# Substitutions in a minibinder against a BadM/Rrf2 family regulator

The target was a bacterial transcriptional regulator of the BadM/Rrf2 family.

Target sequence: MKFSTKAEYGLRAMVVLARDYPYLRSIPEISLEENISAKYLEQIFIKLRGADIIVSQKGKSGGYTLTREPNKITVGEIVETLEGKIEPTKCNSPECKNNQCASKKVWVKLSQEIKRTLDNIKLSDLITK

Starting binder sequence: SEAERKRLEAEARRLAHRLRRYLEIIARLQRDLAFFQAELRASASKSDKKDLKEDIANTKYRIKFFKKLAKKARKDLKETLRALQ

Computed backbone of the complex, before any changes:
Amino acid sequence: MKFSTKAEYGLRAMVVLARDYPYLRSIPEISLEENISAKYLEQIFIKLRGADIIVSQKGKSGGYTLTREPNKITVGEIVETLEGKIEPTKCNSPECKNNQCASKKVWVKLSQEIKRTLDNIKLSDLITK
Amino acid sequence: SEAERKRLEAEARRLAHRLRRYLEIIARLQRDLAFFQAELRASASKSDKKDLKEDIANTKYRIKFFKKLAKKARKDLKETLRALQ
């Protein structure tokens, strides 16, 4: 299983927002701070804003901040917003589609444990003192 | 007025936070720059040298960007604090 660049870059950008919460940060600033293309950050932030994890404010000093305190946002919800469902594998065999695949129990359990792990990590846990 | 003082104090806190953050970012980027410059001196590969030169140029640009922001934040903070006197 490979984590996407979108989840990695999204999480790094979210850490920047968390460090400066409740102050606004602009995409150009985050882009240059984390060395992530501004165009890619725009795509990520569209998804995060649509999920009500971040909010934008317009104006000459506009930018983004979190919709709530970093200790109220989990890594799990960030990752799920950017990746969708966390599924270690997709099985297209008739046995798996009909829930008759014995190995499916392994992948279901793994998905649940990954989600549980990520949901137990708060964005605030990623901020250094 | 009391409302204006409160607004200026909030602005001063915001500007002080931004200045502190920009200075921290600059310090990190300066360490990155030193690392890339040391790697360039140690590198034997022409391909690696090209990549390192691009990293150095990019890091220098990013430092300059945040130095400009820090300078503006420092100036604005001074003006805000003067208005509070």

All structures and effects on binding described here came from computation, and none was measured.

## Tyrosine in place of Ile25

Tyrosine in place of Ile25, on the binder's first helix, seemed highly unfavorable to predicted binding. The isoleucine had rested against target Glu33, and with tyrosine the binder could no longer be placed reliably. The aromatic ring may have been a poor fit for a spot suited to a compact side chain. The starting design remained the parent sequence.

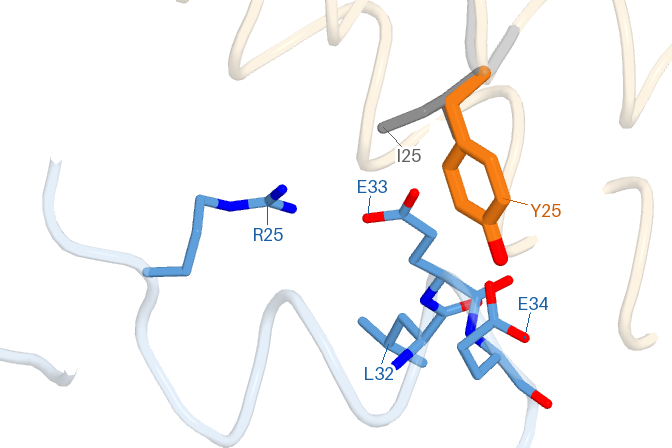
Tyrosine in place of Ile25, overlaid on the earlier pose, with the old side chain gray, the new one orange, and target Arg25, Leu32, Glu33 and Glu34 blue. Each close-up shows one of several predicted models, with close polar atoms joined by dashes; the text counts only contacts that most of the models share.

## Methionine in place of Tyr61

The next design carried methionine in place of Tyr61, on the second helix, and was predicted to bind more tightly than the parent sequence. Both side chains packed against Leu32 on a target helix. A flexible, nonpolar methionine perhaps settled around the leucine more comfortably than a rigid ring could. This design became the parent sequence.

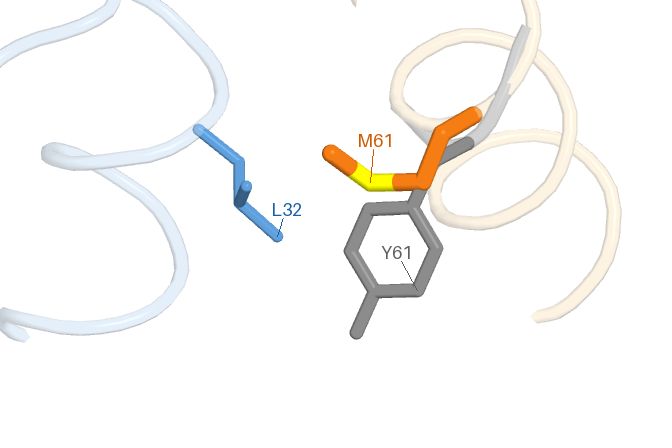
Methionine in place of Tyr61, beside target Leu32.

## Methionine in place of Arg18

The complex with methionine in place of Arg18, on the first helix, was predicted to be far looser than with the parent sequence. The arginine had formed a salt bridge with target Glu29, which a neutral side chain could not replace. That loss may have contributed to the lack of a dependable binding mode in this background. Arg18 was retained.

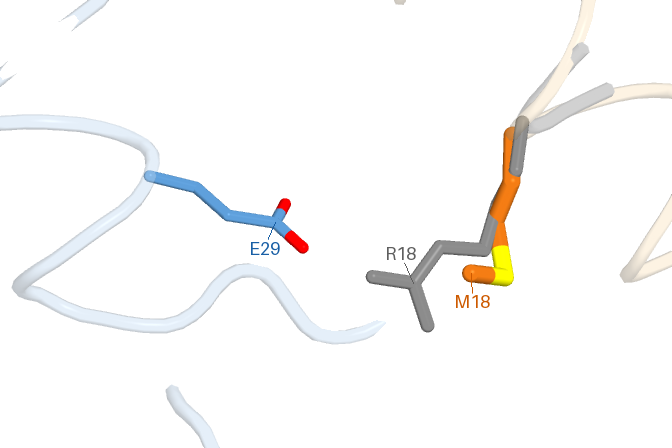
Methionine in place of Arg18, superimposed on the earlier pose near target Glu29.

## Phenylalanine in place of Met61

The expected effect on affinity of phenylalanine in place of Met61 was detrimental. Phenylalanine still lay against target Leu32, so no lost partner explained the decline. Both aromatic residues had now ranked below methionine, which suggested that the shape or stiffness of the ring mattered, rather than just tyrosine's hydroxyl. Met61 stayed.

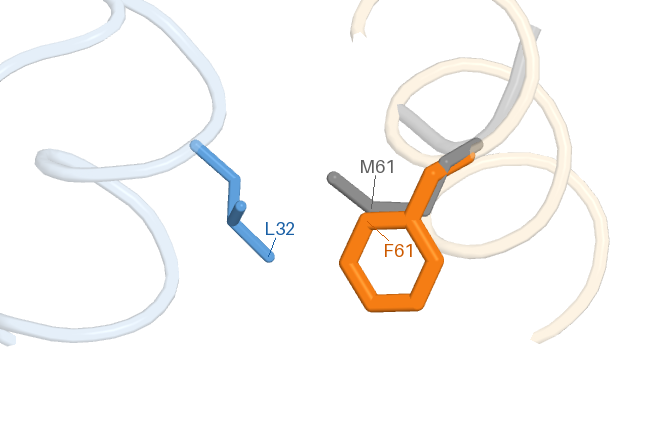
Phenylalanine in place of Met61, beside target Leu32.

## Alanine in place of Arg13

Alanine in place of Arg13, on the first helix, appeared to favor binding in the prediction. Either residue only grazed Tyr23 in a target loop, so the contacts did not account for the gain. Alanine's preference for helices, or the removal of a charge from an arginine-rich stretch, might have helped. Ala13 joined Met61 in the parent sequence.

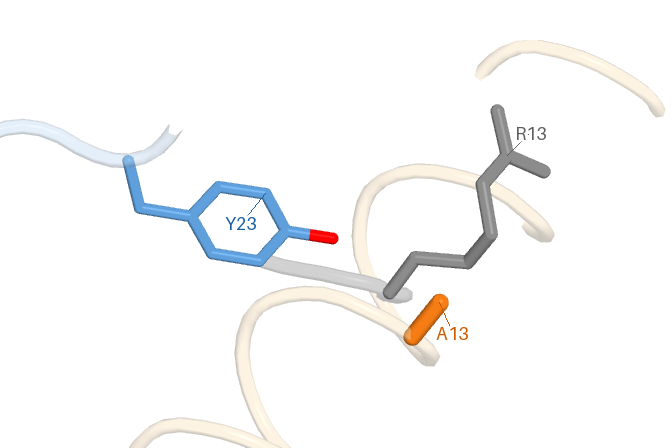
Alanine in place of Arg13, near target Tyr23.

## Alanine in place of Arg18

With alanine in place of Arg18, the resulting design was computed to bind far more loosely than the parent sequence. In this parent, Arg18 formed the salt bridge to target Glu29 and a hydrogen bond to the backbone of target Leu24, although it lay close to the positive charge of target Arg25. Alanine gave no convincing complex, probably because its methyl group offered little in exchange for those bonds. It was set aside.

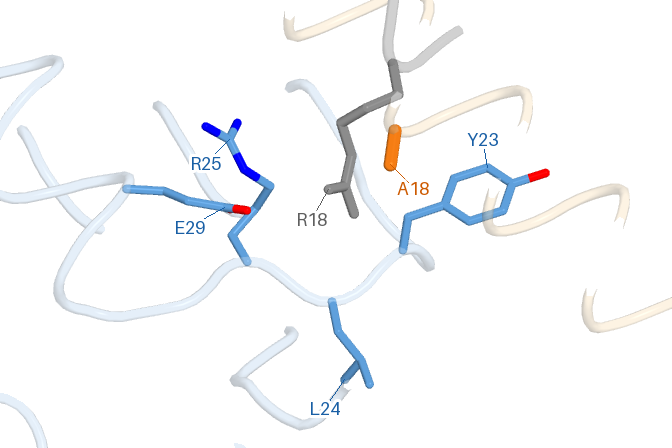
Alanine in place of Arg18, with target Tyr23, Leu24, Arg25 and Glu29.

## Valine in place of Arg18

The modelled complex bearing valine in place of Arg18 was much looser than that of the parent sequence. Valine could reproduce neither arginine's bond to target Leu24 nor its pairing with Glu29, and the binder's position became uncertain. It was plausibly too short to make other useful contacts, and its branching near the backbone also suits helices poorly. The parent sequence was kept.

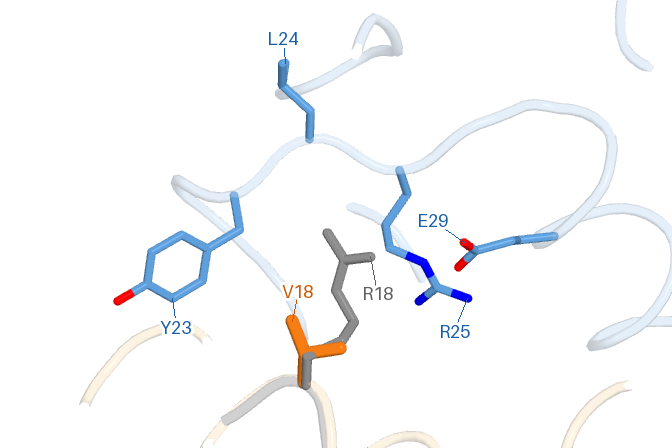
Valine in place of Arg18, laid over the earlier pose with target Tyr23, Leu24, Arg25 and Glu29.

## Arginine in place of Phe66

For arginine in place of Phe66, on the second helix, the predicted effect on affinity was severely detrimental. The phenyl ring had covered target Leu32 and Glu33. Although arginine might in principle have paired with the glutamate, no reliable arrangement emerged, suggesting that nonpolar packing was worth more here than an opposite charge. Phe66 was retained.

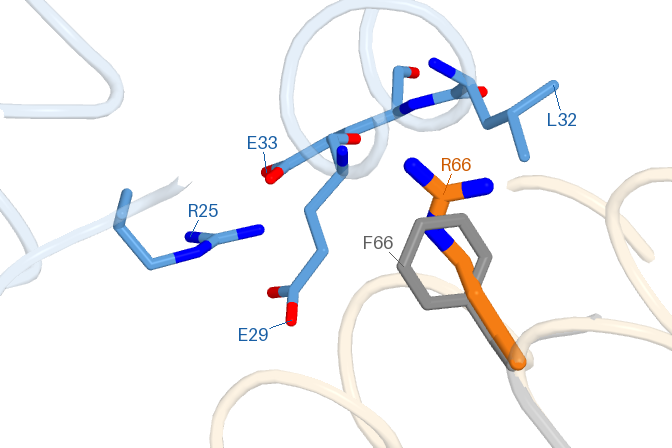
Arginine in place of Phe66, overlaid on the earlier pose with target Arg25, Glu29, Leu32 and Glu33.

## Asparagine in place of Arg62

Asparagine in place of Arg62, on the second helix, looked strongly unfavorable to modelled binding. The arginine had hydrogen-bonded to the backbone of target Leu32 and Glu33 and packed against Leu32 and Asn35, where a target helix gave way to a loop. Asparagine can also donate hydrogen bonds, but it presumably fell short of that backbone. The design had no well-defined placement and was dropped.

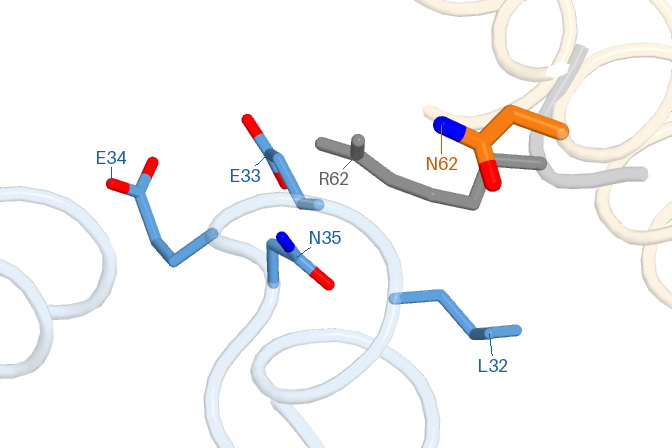
Asparagine in place of Arg62, with target Leu32, Glu33, Glu34 and Asn35.

## Glutamine in place of Arg62

Glutamine in place of Arg62 was evaluated next, and it gave a far weaker predicted binder than the parent sequence. Its extra methylene, relative to asparagine, did not restore a credible complex. The backbone of target Leu32 and Glu33 may have needed arginine's full reach, or its charge, since the exposed carbonyls at the end of a helix attract positive groups. Arg62 stayed.

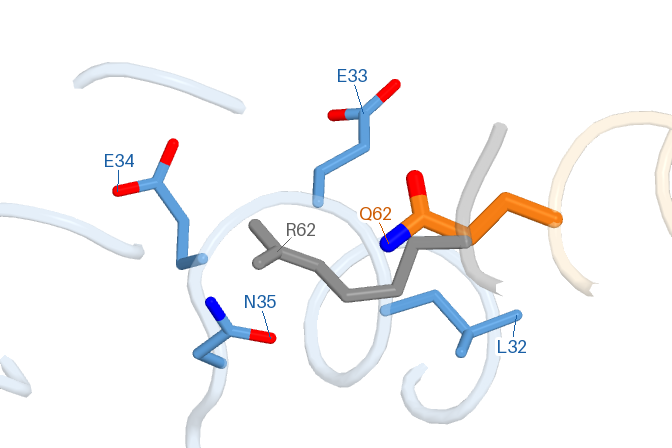
Glutamine in place of Arg62, with target Leu32, Glu33, Glu34 and Asn35.

## Glutamate in place of Ile25

The target was expected to form a much looser complex when the binder carried glutamate in place of Ile25. The substitution put an acid where a hydrocarbon had leaned on target Glu33, and it left the binding mode unresolved. Repulsion between the carboxylates could have compounded the loss of isoleucine's fit. The parent sequence was unchanged.

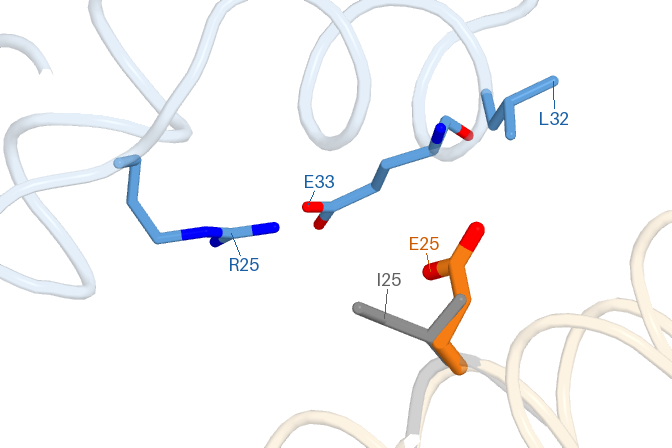
Glutamate in place of Ile25, superimposed on the earlier pose with target Arg25, Leu32 and Glu33.

## Phenylalanine in place of Arg62

The computed effect of phenylalanine in place of Arg62 was a large loss of affinity. The ring offered bulk for packing against target Leu32 and Asn35, but no donor for the backbone of Leu32 and Glu33, and the binder found no trustworthy position. Together with the amide substitutions, this implied that the site depended on arginine's combination of length, charge and hydrogen bonding. Arg62 was again kept.

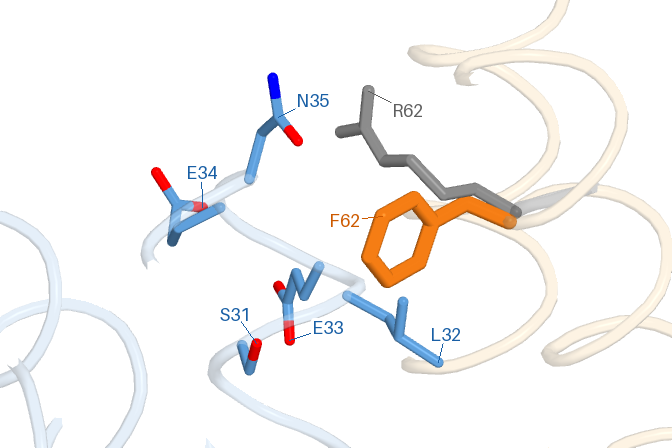
Phenylalanine in place of Arg62, laid over the earlier pose with target Ser31 through Asn35.

## Arginine in place of Ile25

When introduced into the parent sequence, arginine in place of Ile25 seemed very unfavorable to predicted binding. The contact with target Glu33 gave way to an indeterminate complex, despite the complementary charge. Aromatic, acidic and basic replacements had all fared badly, so the likeliest common cause was the loss of compact, nonpolar packing, perhaps against the glutamate's methylene groups. Ile25 remained.

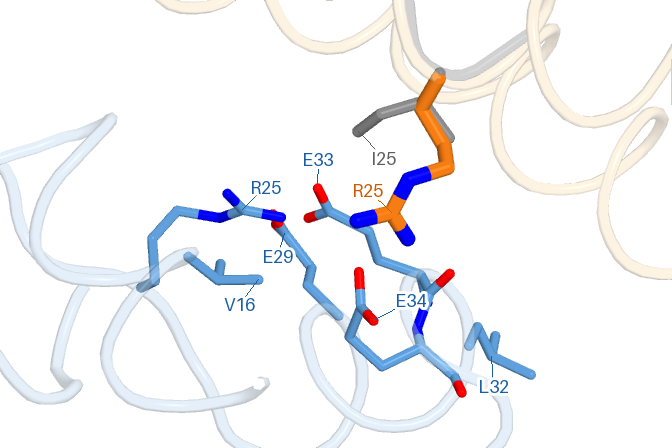
Arginine in place of binder Ile25, overlaid on the earlier pose with the target's Val16, Arg25, Glu29, Leu32, Glu33 and Glu34.

## Glutamate in place of Lys75

The design with glutamate in place of Lys75, on the second helix, was predicted to bind about as tightly as the parent sequence. Neither residue made a persistent contact with the target, which probably explained why even a charge reversal mattered so little. The substitution was not carried forward.

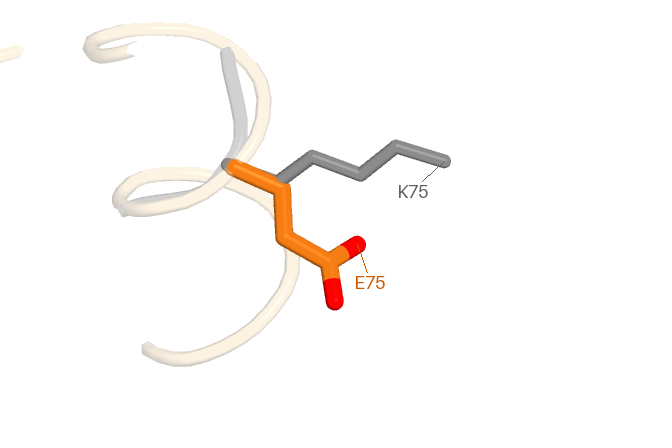
Glutamate in place of Lys75, with no target residue near enough to be drawn.

## Methionine in place of Arg18

With methionine in place of Arg18, now in a binder carrying Ala13, the predicted complex was tighter than with the parent sequence. Methionine gave up the bonds to target Leu24 and Glu29 and packed instead against target Asp20 and Arg25. Binder Tyr22 also stopped packing against Glu29, though it kept its hydrogen bond there. A long, neutral side chain may have relieved repulsion from target Arg25 while reaching a surface that alanine and valine could not.

The same substitution had fared very badly when the binder still had Arg13, the only sequence difference between the two designs. Its benefit therefore appeared to depend on Ala13, although the contacts did not reveal why. This design became the parent sequence.

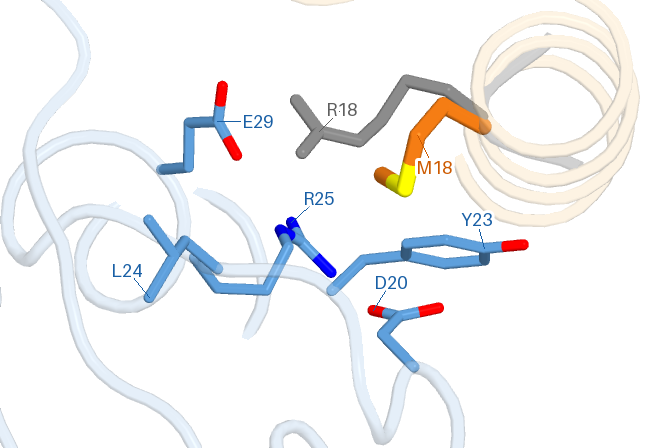
Methionine in place of Arg18, with target Asp20, Tyr23, Leu24, Arg25 and Glu29.

## Tyrosine in place of Arg28

The modelled effect on affinity of tyrosine in place of Arg28, on the first helix, was sharply detrimental. The arginine had donated a hydrogen bond to the backbone of target Glu33, and the tyrosine design could not be positioned with any certainty. A stiff, neutral phenol was probably a poor substitute for a flexible, positive donor near the end of the target helix. Arg28 was retained.

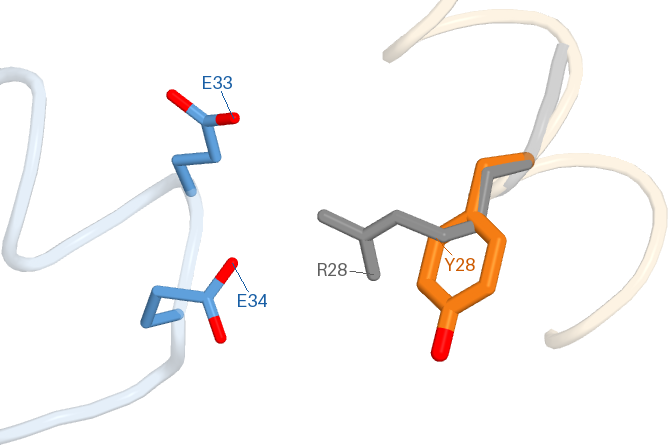
Tyrosine in place of Arg28, superimposed on the earlier pose with target Glu33 and Glu34.

## Ala13, Met18 and Met61 together

The best design combined alanine in place of Arg13 with methionine in place of both Arg18 and Tyr61, and its predicted binding ranked far above that of the starting design.

Final binder sequence: SEAERKRLEAEAARLAHMLRRYLEIIARLQRDLAFFQAELRASASKSDKKDLKEDIANTKMRIKFFKKLAKKARKDLKETLRALQ

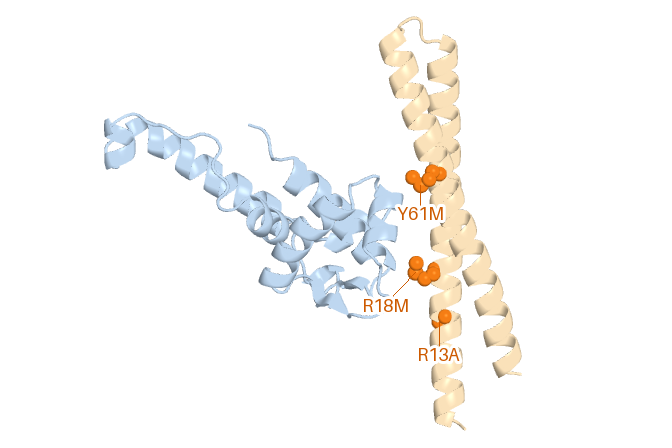
The whole final complex, with the target pale blue, the binder pale orange, and the substituted Ala13, Met18 and Met61 side chains as orange spheres.

The predictions favored a binder that laid nonpolar side chains over target Glu29, Leu32 and Glu33. Binder Ile25, Met61, Phe65, Phe66 and Leu69 supplied that surface, with compact isoleucine preferred at 25, flexible methionine over an aromatic ring at 61, and phenylalanine over arginine at 66. At the end of the same target helix, they favored long, positive hydrogen-bond donors, with binder Arg28 and Arg62 reaching the backbone.

Against target Asp20 and Arg25, a long, neutral methionine did best at binder position 18, but only alongside Ala13. The remaining contacts came from binder Arg14 and His17 on target Tyr23, His17 on target Asp20, Arg21 on target Arg19, Asp20 and Glu33, Tyr22 on target Glu29, and Asn58 on target Asn35. Like Phe65 and Leu69, these binder residues were never varied, so their preferences remained untested.

The predictions argued against short side chains at 18, aromatic or charged ones at 25, and neutral replacements for the arginines at 28 and 62. They also argued against trading nonpolar packing for a positive charge simply because a target glutamate lay nearby.